# Substitutions in a nanobody against diadenosine tetraphosphate hydrolase

Target, diadenosine tetraphosphate hydrolase: MATLFTKIIEGEIPGRFVWSDETCVAFLTIEPLTDGHTMVVPRAEIEQWTDADEQTWTHLQRVAGTIGRAQQAEWEAPRVGMLLEGFLVPHLHIHTWPAFSPDDFDPHAPMRDVTDERFDESAERLRSRLRADGHGDHVPGPGPLPA

Starting nanobody, numbered sequentially along the chain: QVQLQESGGGLVQAGGSLTLSCAVSGLNLSIYIMGWFRQAPGKEREFVAAINWFDGKTYYTDSVKGRFTISRDNAKNTVFLQMNSLKPEDTAVYYCAARGVLSLFGYGEEGGYRYWGQGTQVTVSS

The two are predicted to dock like this:
């Protein structure tokens, strides 16, 4: 059975994508710690990061770094958080988010009541920054990924 | 607007059975975990059971394992709690709740649940 994240990648479940390449995608979480909180996800159904082969793992880290630098620049954040967890969705995902203080590293304090409009705005801010950073070939528009 | 509406509570004798239902509107349940919590008089609200809507994986507190079954009906956006072999200690208000599957809270942690029903009373007489 395909994972939840495979269903999002295939367009069966909606996602706000900011990155797509042959190896991975990235899209916003709906449980953000801060605006722009993103997950980098391999297309291959790898359960946890310790199962990834070296080539895939290196590529995911490179993409997470690219997104993290864009997050830092766009939100003018002093830091970018990074987290791997995976207990409830068994498909590798690297969290990255703009962080303004240690309080933004509390997983028990996600943002509340974030509107669809705010999510859409955050996604487009990150897409625009990634395009400006020279990654436009990997930045999808809003809506489902092309087949 | 998100709504969670419990039903099926009532008075039942020890050893009996009840089925609770929770109808959900306003959420795309495929990205949520649905849970049941209960609160007995004078006690803190406690986790009972949860189901990941996407894959159907279920979780139970130890005291209800083997007696309670959580399930879902995708077509009706409804979660159920089948309660068998009821004991007086199961007397409580039962709450349906929803949390995002991407939340970093544990599945049994009350603080991760953003949406709550009003509760339905279950009373088990000896």
């Amino acid at each position: 059975m395909a994972t939840l994240f495979t269903k999002i990648i295939e367009g069966e479940i909606p996602g706000r994508f900011v990155w797509s390449d042959e190896t991975c995608v990235a899209f916003l979480t709906i449980e953000p710690l801060t605006d722009g909180h993103t997950m980098v996800v391999p297309r291959a159904e790898i359960e946890q990061w310790t199962d990834a082969d070296e080539q895939t793992w290196t590529h995911l880290q490179r993409v997470a770094g690219t997104i993290g630098r864009a997050q830092q620049a766009e939100w003018e954040a002093p830091r970018v958080g990074m987290l791997l967890e995976g207990f409830l969705v068994p498909h590798l995902h690297i969290h990255t988010w703009p962080a303004f203080s240690p309080d933004d590293f509390d997983p028990h304090a996600p943002m509340r009541d974030v509107t669809d409009e705010r999510f859409d705005e955050s996604a487009e801010r990150l897409r625009s920054r990634l395009r400006a950073d020279g990654h436009g070939d990997h930045v999808p528009g809003p809506g489902p990924l092309p087949a | 607007q998100v709504q969670l509406q419990e039903s099926g509570g009532g008075l039942v004798q020890a050893g009996g059975s009840l089925t609770l239902s929770c109808a959900v509107s306003g959420l795309n349940l495929s990205i949520y975990i649905m849970g049941w919590f209960r609160q007995a008089p004078g006690k803190e609200r406690e986790f009972v059971a949860a189901i990941n809507w996407f894959d159907g994986k279920t979780y139970y507190t130890d005291s209800v394992k083997g007696r309670f079954t959580i399930s879902r009906d995708n077509a009706k956006n409804t979660v159920f709690l089948q309660m068998n072999s009821l004991k007086p200690e199961d007397t409580a208000v039962y709450y349906c709740a929803a949390r995002g599957v991407l939340s970093l809270f544990g599945y049994g942690e009350e603080g991760g649940y953003r949406y709550w029903g009003q509760g339905t009373q279950v009373t088990v007489s000896s």

All structures and binding outcomes described here came from computation rather than measurement.

## Candidate 1: V101->Y

The V101->Y variant was predicted to be a far weaker binder than the starting design, which served as the reference. In the binder's CDR3 loop, V101 had rested against target V89, whereas the tyrosine variant could not be placed reliably on the target. A large phenolic ring probably did not fit a hydrophobic space suited to valine. The substitution was dropped.

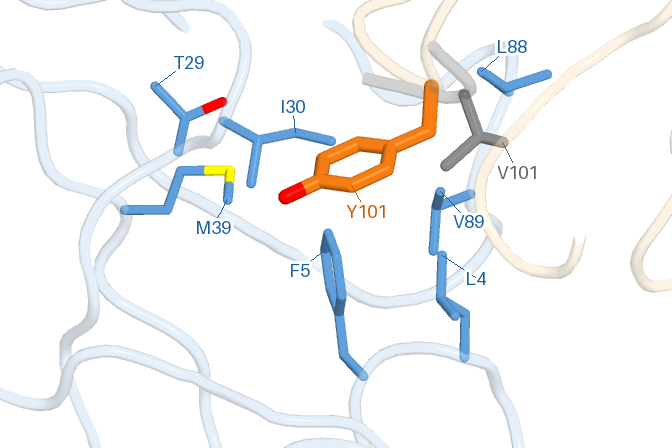
V101->Y, with the old side chain in gray, the new one in orange, and target residues including L4, L88 and V89 in blue. In every panel, a dashed line is a polar contact in that particular model; only those that persist from model to model count as bonds in the text.

## Candidate 2: F105->T

The complex bearing F105->T was predicted to be tighter than that of the reference. F105 in CDR3 had touched target H108, and threonine reached both P107 and H108. Binder L104 exchanged target L83 and E85 for L33 and H95, while binder E109 gained contact with H108. The smaller side chain may have let the loop settle more favorably. This candidate became the reference.

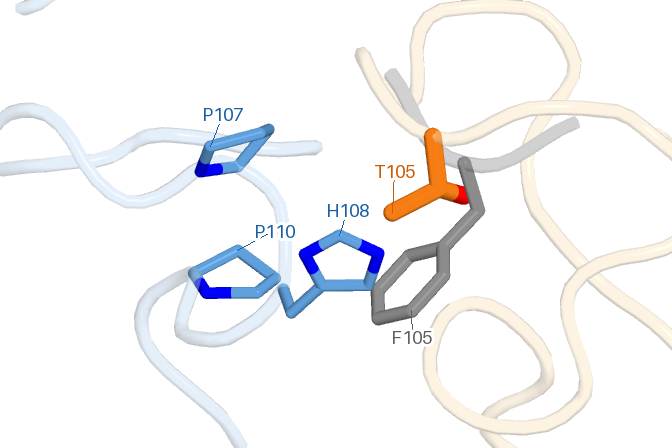
F105->T beside target P107, H108 and P110.

## Candidate 3: L104->T

Against the reference, L104->T was predicted to leave a far poorer binder. The CDR3 leucine had nestled among target L33, H95 and P107. Threonine kept P107 and met E85 but lost L33 and H95, probably because it was too short and polar to fill the site. A new backbone hydrogen bond from binder G100 to target E31 did not compensate, and leucine was retained.

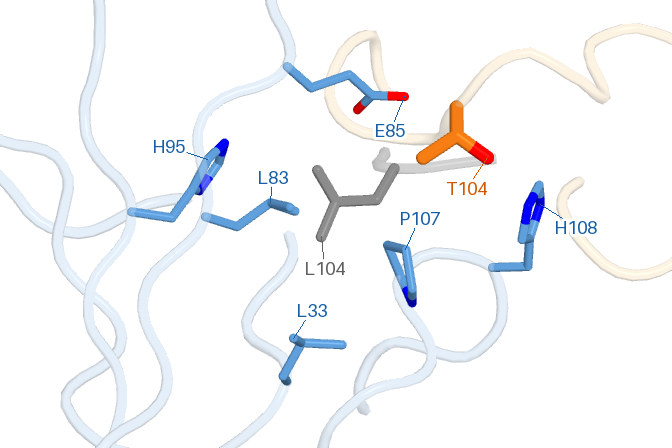
L104->T among target L33, E85, H95 and P107.

## Candidate 4: F54->W, S103->K and E109->S

With F54->W, S103->K and E109->S in place, the binder was predicted to fall far short of the reference. F54 in CDR2 had lain against target T3, L4 and K7. In CDR3, S103 had grazed target E31 and L88, and E109 had hydrogen-bonded to H108. No dependable binding arrangement emerged for the variant, so the loss could not be traced to any one substitution. None was kept.

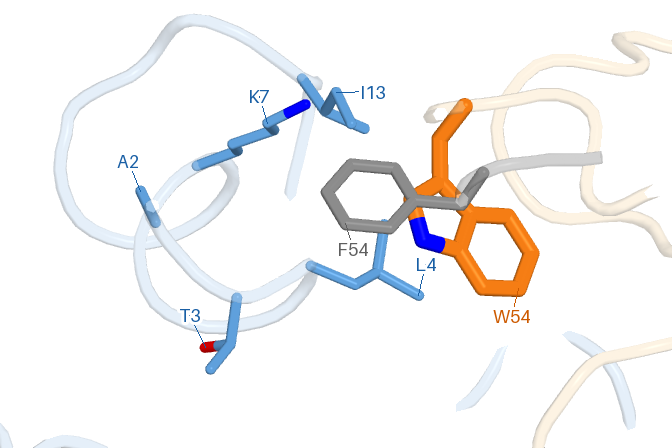
F54->W near target T3, L4 and K7.

## Candidate 5: S30->D

Following S30->D, predicted binding was essentially unaltered. At this CDR1 position, serine and aspartate alike only brushed target L4 and I13, suggesting a peripheral site that tolerated a charge. The reference kept serine.

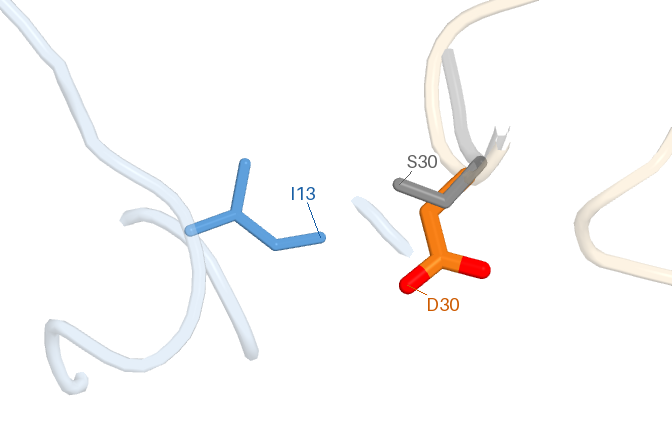
S30->D near target I13.

## Candidate 6: L104->N

Set against the reference, the L104->N variant was a far weaker binder in the predictions. Leucine had engaged target L33, H95 and P107, but the asparagine variant had no well-defined position on the target. Asparagine is close to leucine in length, yet its amide is costly to bury without hydrogen-bond partners. Like threonine, it pointed to a need for hydrophobic bulk here, and it was discarded.

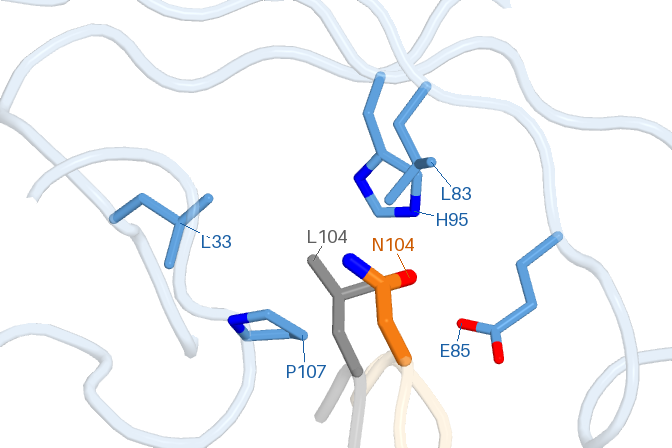
L104->N among target L33, H95 and P107.

## Candidate 7: N28->I, L102->D and G111->E

The complex formed with N28->I, L102->D and G111->E was expected to be tighter than the reference complex. In CDR1, N28 had lacked a consistent partner, whereas isoleucine met target P14. In CDR3, L102 had touched target F5 and M39. Aspartate gave up F5, kept M39 and hydrogen-bonded to T29 and the backbone of I30, partners that plausibly satisfied its carboxylate.

Binder G111 had only skimmed target H108, but glutamate lay against it and bonded through its own backbone to target R112. Binder G100 and S103 also engaged target E31. The gain could not be apportioned among the substitutions, and all three entered the reference.

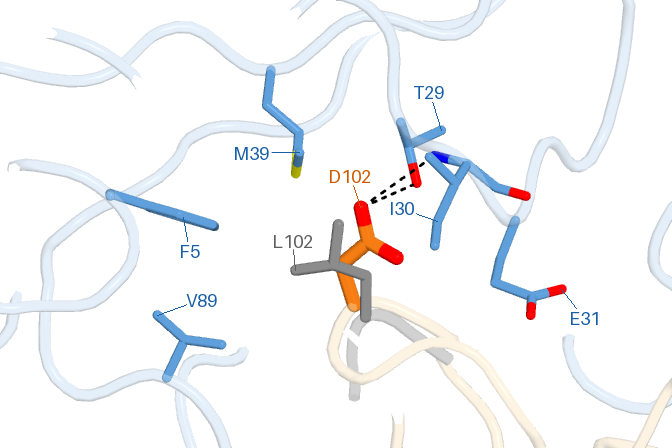
L102->D among target F5, T29, I30 and M39.

## Candidate 8: Y107->F and R114->M

Together, Y107->F and R114->M were predicted to leave binding about level with the reference. Either ring at CDR3 position 107 made only glancing contact with target L88. Binder R114 had formed a salt bridge with target E31 and a hydrogen bond to the I30 backbone. Methionine instead lay along target E31, P110 and R112, while binder S103 gained a hydrogen bond to E31. The new contacts may have offset those lost. Neither substitution was carried forward.

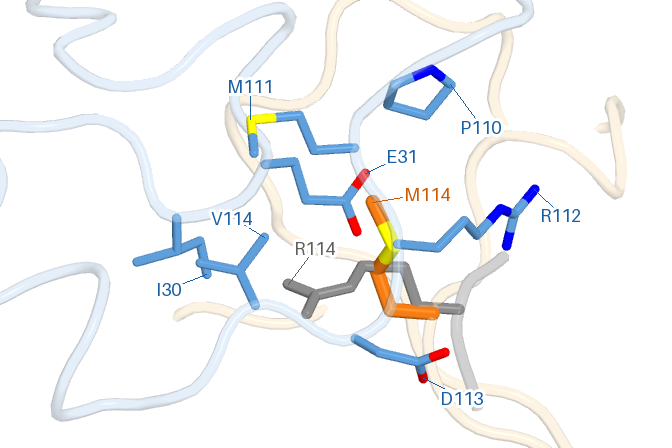
R114->M near target I30, E31, P110 and R112.

## Candidate 9: S103->R and L104->N

With S103->R and L104->N in place, the modelled binder greatly underperformed the reference. S103 had contacted target E31, and arginine extended to L33, H95 and P107, formerly partners of binder L104. N104 instead hydrogen-bonded to target E85 and the backbone of F87.

Binder D102 gained contacts, but the hydrogen bonds from binder N52 to target L88 and from binder E111 to target R112 disappeared, as did the salt bridge of binder R114. Arginine apparently could not stand in for the missing leucine. The pair was rejected.

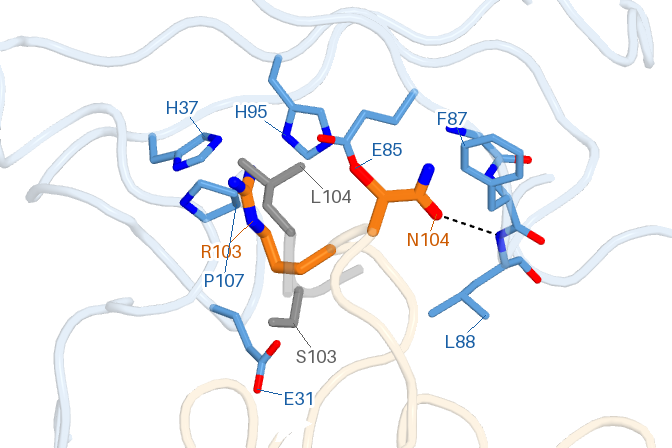
S103->R and L104->N among target E31, E85, F87, H95 and P107.

## Candidate 10: S103->L

Following S103->L, computed binding was reduced. Where serine had rested on target E31, the new residue bonded to E31 through its backbone and reached L33, H37, H95 and P107. However, binder L104 lost L33 and H95, binder N52 lost its hydrogen bond to target L88, and binder D102 came near the like charge of E31. The adjacent leucines seemed to compete for one site, so serine stayed.

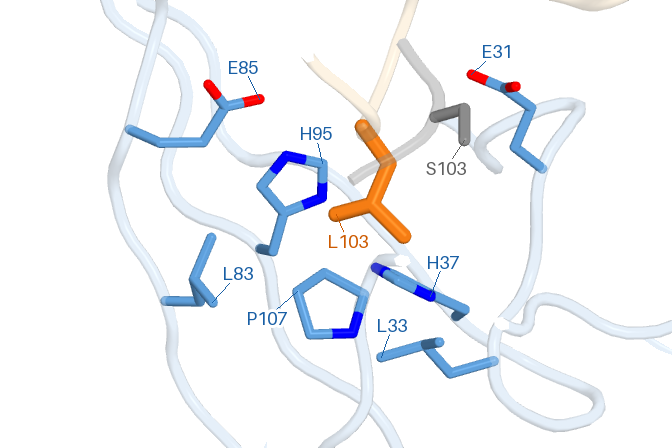
S103->L among target E31, L33, H37, H95 and P107.

## Candidate 11: D102->A

The D102->A variant was predicted to bind more weakly than the reference. Alanine preserved contact with target M39 but lost the hydrogen bonds to T29 and the I30 backbone. This single substitution suggested that those polar contacts mattered, although it did not compare aspartate with the original leucine. Aspartate was retained.

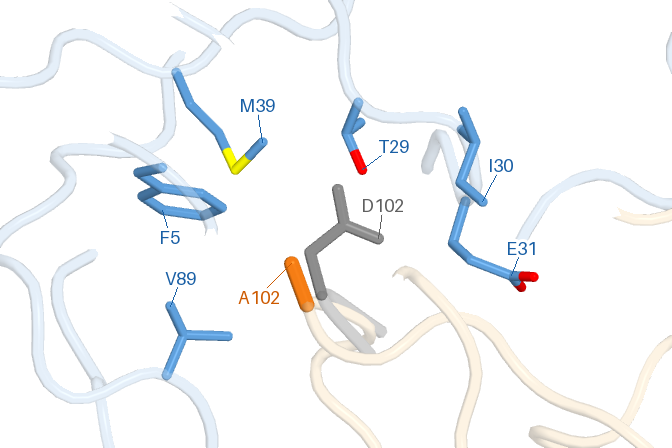
D102->A beside target T29, I30 and M39.

## Candidate 12: E109->Y

The complex bearing E109->Y was modelled as tighter than that of the reference. Both CDR3 side chains lay against target H108, but an aromatic ring may have offered the imidazole a broader surface. Nearby, binder T105 traded its packing against target P107 for a hydrogen bond to that residue's backbone, and binder E111 gained a hydrogen bond to H108. This candidate became the reference.

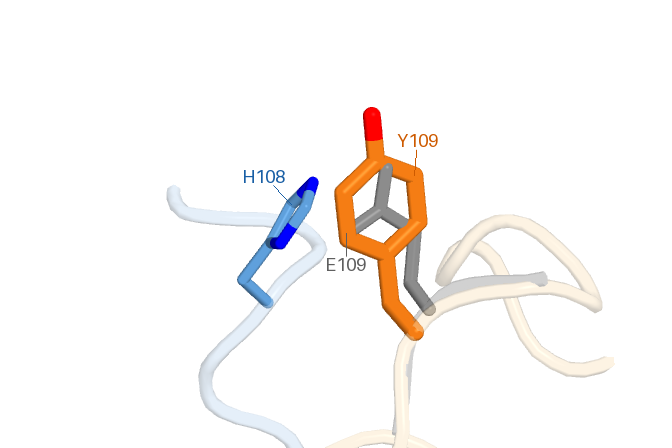
E109->Y beside target H108.

## Candidate 13: Y109->S

Against the new reference, Y109->S was predicted to give a poorer binder. Serine scarcely reached target H108, and the hydrogen bonds just gained by binder T105 and E111 were lost. A large side chain here probably supported its neighbors as well as covering the histidine. Tyrosine was kept.

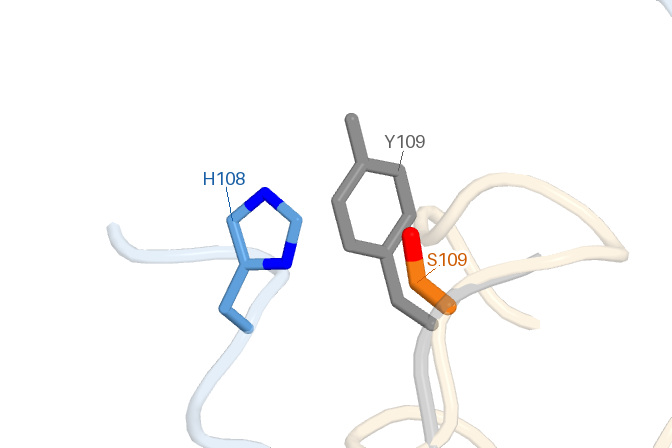
Y109->S beside target H108.

## Candidate 14: K57->R

With K57->R in place, the binder roughly matched the reference in predicted binding. The CDR2 lysine had made no lasting contact, and arginine, of the same charge, merely grazed target F87. Binder L104 lost contact with target P107 at no evident cost. The reference was unchanged.

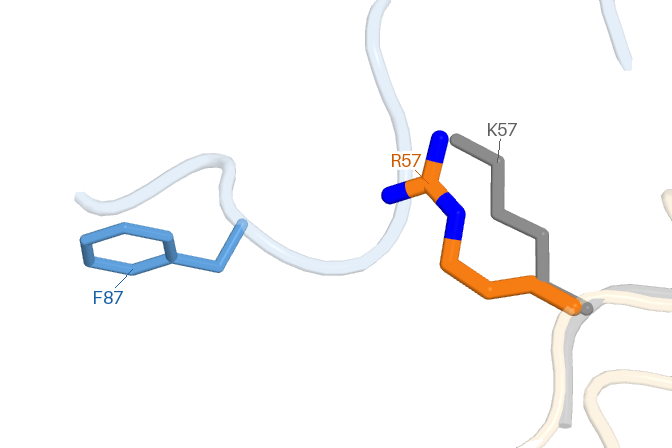
K57->R near target F87.

## Candidate 15: S30->D and I31->L

Following S30->D and I31->L, predicted binding was enhanced. In CDR1, D30 settled against target I13, which serine had only brushed. I31 had contacted target L4 and I30, whereas leucine contacted L4 and I13. Because S30->D alone had been neutral in an earlier reference, leucine's different branching may have suited this hydrophobic patch, alone or together with aspartate. I31->L was not tested separately, and both substitutions were carried forward.

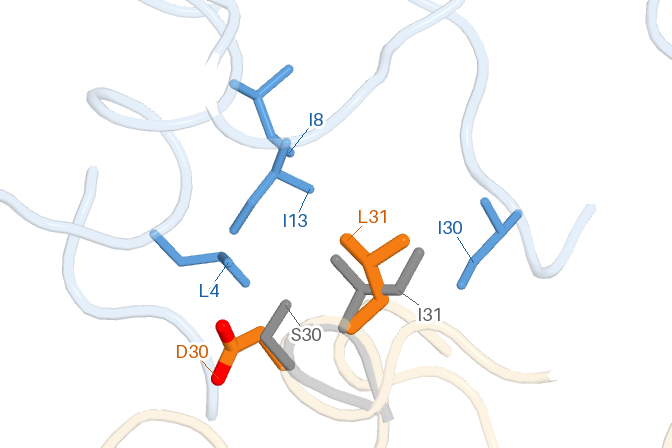
S30->D and I31->L near target L4, I8, I13 and I30.

## Candidate 16: Y59->R, G100->T and V101->A

The variant carrying Y59->R, G100->T and V101->A was predicted to be a far weaker binder than the reference. In CDR2, arginine lost the tyrosine's faint contact with target L88. In CDR3, G100 had bonded through its backbone to target E31; threonine also bonded to E31 and pressed against it and I30. Alanine hardly reached target L88 and V89, which valine had covered.

Despite some gains elsewhere, binder N52 and D102 lost their hydrogen bonds to the target backbone. Lost hydrophobic contact and crowding of the loop were both plausible causes, but could not be separated. All three substitutions were dropped.

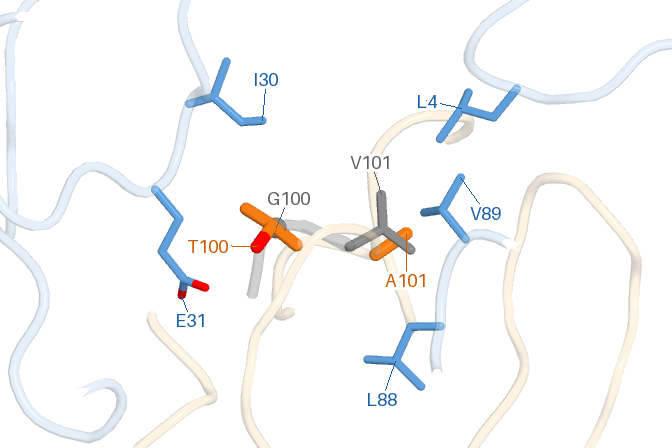
G100->T and V101->A among target I30, E31, L88 and V89.

## Candidate 17: I28->N, T105->F and R114->K

The complex formed with I28->N, T105->F and R114->K was expected to be far looser than the reference complex. Asparagine retained only a trace of the isoleucine's contact with target P14. Phenylalanine touched target P107, H108 and P110 but lacked the threonine's hydrogen bonds to the P107 backbone. Lysine kept the salt bridge to target E31 but lost the arginine's bond to the M111 backbone.

Binder D30 also parted from target I13, and binder E111 lost its hydrogen bond to H108. The result agreed with the earlier preference for T105 without isolating it, and the reference stood.

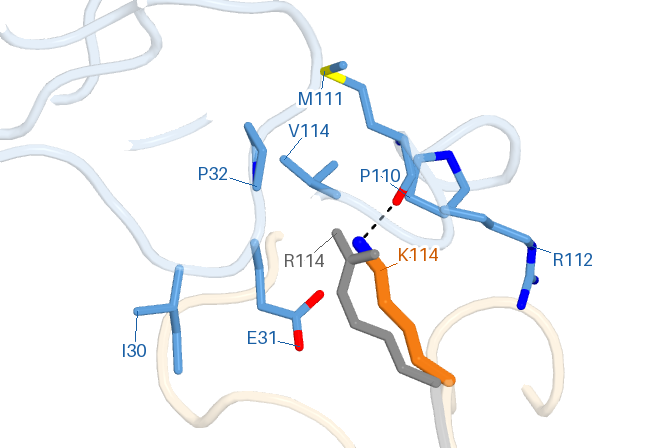
R114->K near target E31, M111 and R112.

## The final design

Candidate 15 was the best design overall and was predicted to bind far better than the starting nanobody. It carried N28->I, S30->D, I31->L, L102->D, F105->T, E109->Y and G111->E.

Final sequence: QVQLQESGGGLVQAGGSLTLSCAVSGLILDLYIMGWFRQAPGKEREFVAAINWFDGKTYYTDSVKGRFTISRDNAKNTVFLQMNSLKPEDTAVYYCAARGVDSLTGYGYEEGYRYWGQGTQVTVSS

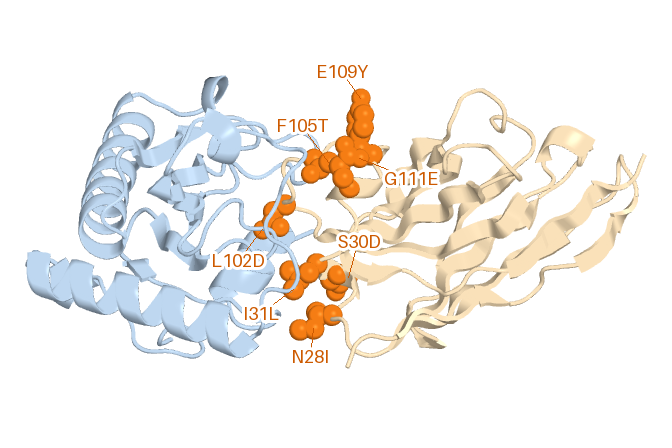
The whole final complex, with the target in pale blue, the binder in pale orange and the side chains that differ from the start as orange spheres.

## What the predictions favored

CDR3 carried most of the interface. The predictions favored a compact hydrophobic residue at binder position 101, against target L88 and V89, and leucine at 104, against target L33, H95 and P107. They also favored polar side chains with partners to satisfy them: binder D102 with target T29 and I30, and binder T105 with the P107 backbone. Target H108 was best served by an aromatic residue at binder position 109, accompanied by E111. Binder R114 paired with target E31, although a variant with methionine there fared about as well.

In CDR1, the favored designs set aliphatic I28 and L31 against target P14, L4 and I13, with D30 alongside, though these gains came only in combinations. In CDR2, F54 covered target T3, L4 and K7, and N52 bonded to the target L88 backbone; neither was tested alone.

The predictions argued against a bulky ring at binder position 101 or 105, a short polar residue at 104, and truncation at 102 or 109. They also favored keeping position 103 small, since larger side chains there added contacts while existing ones were lost.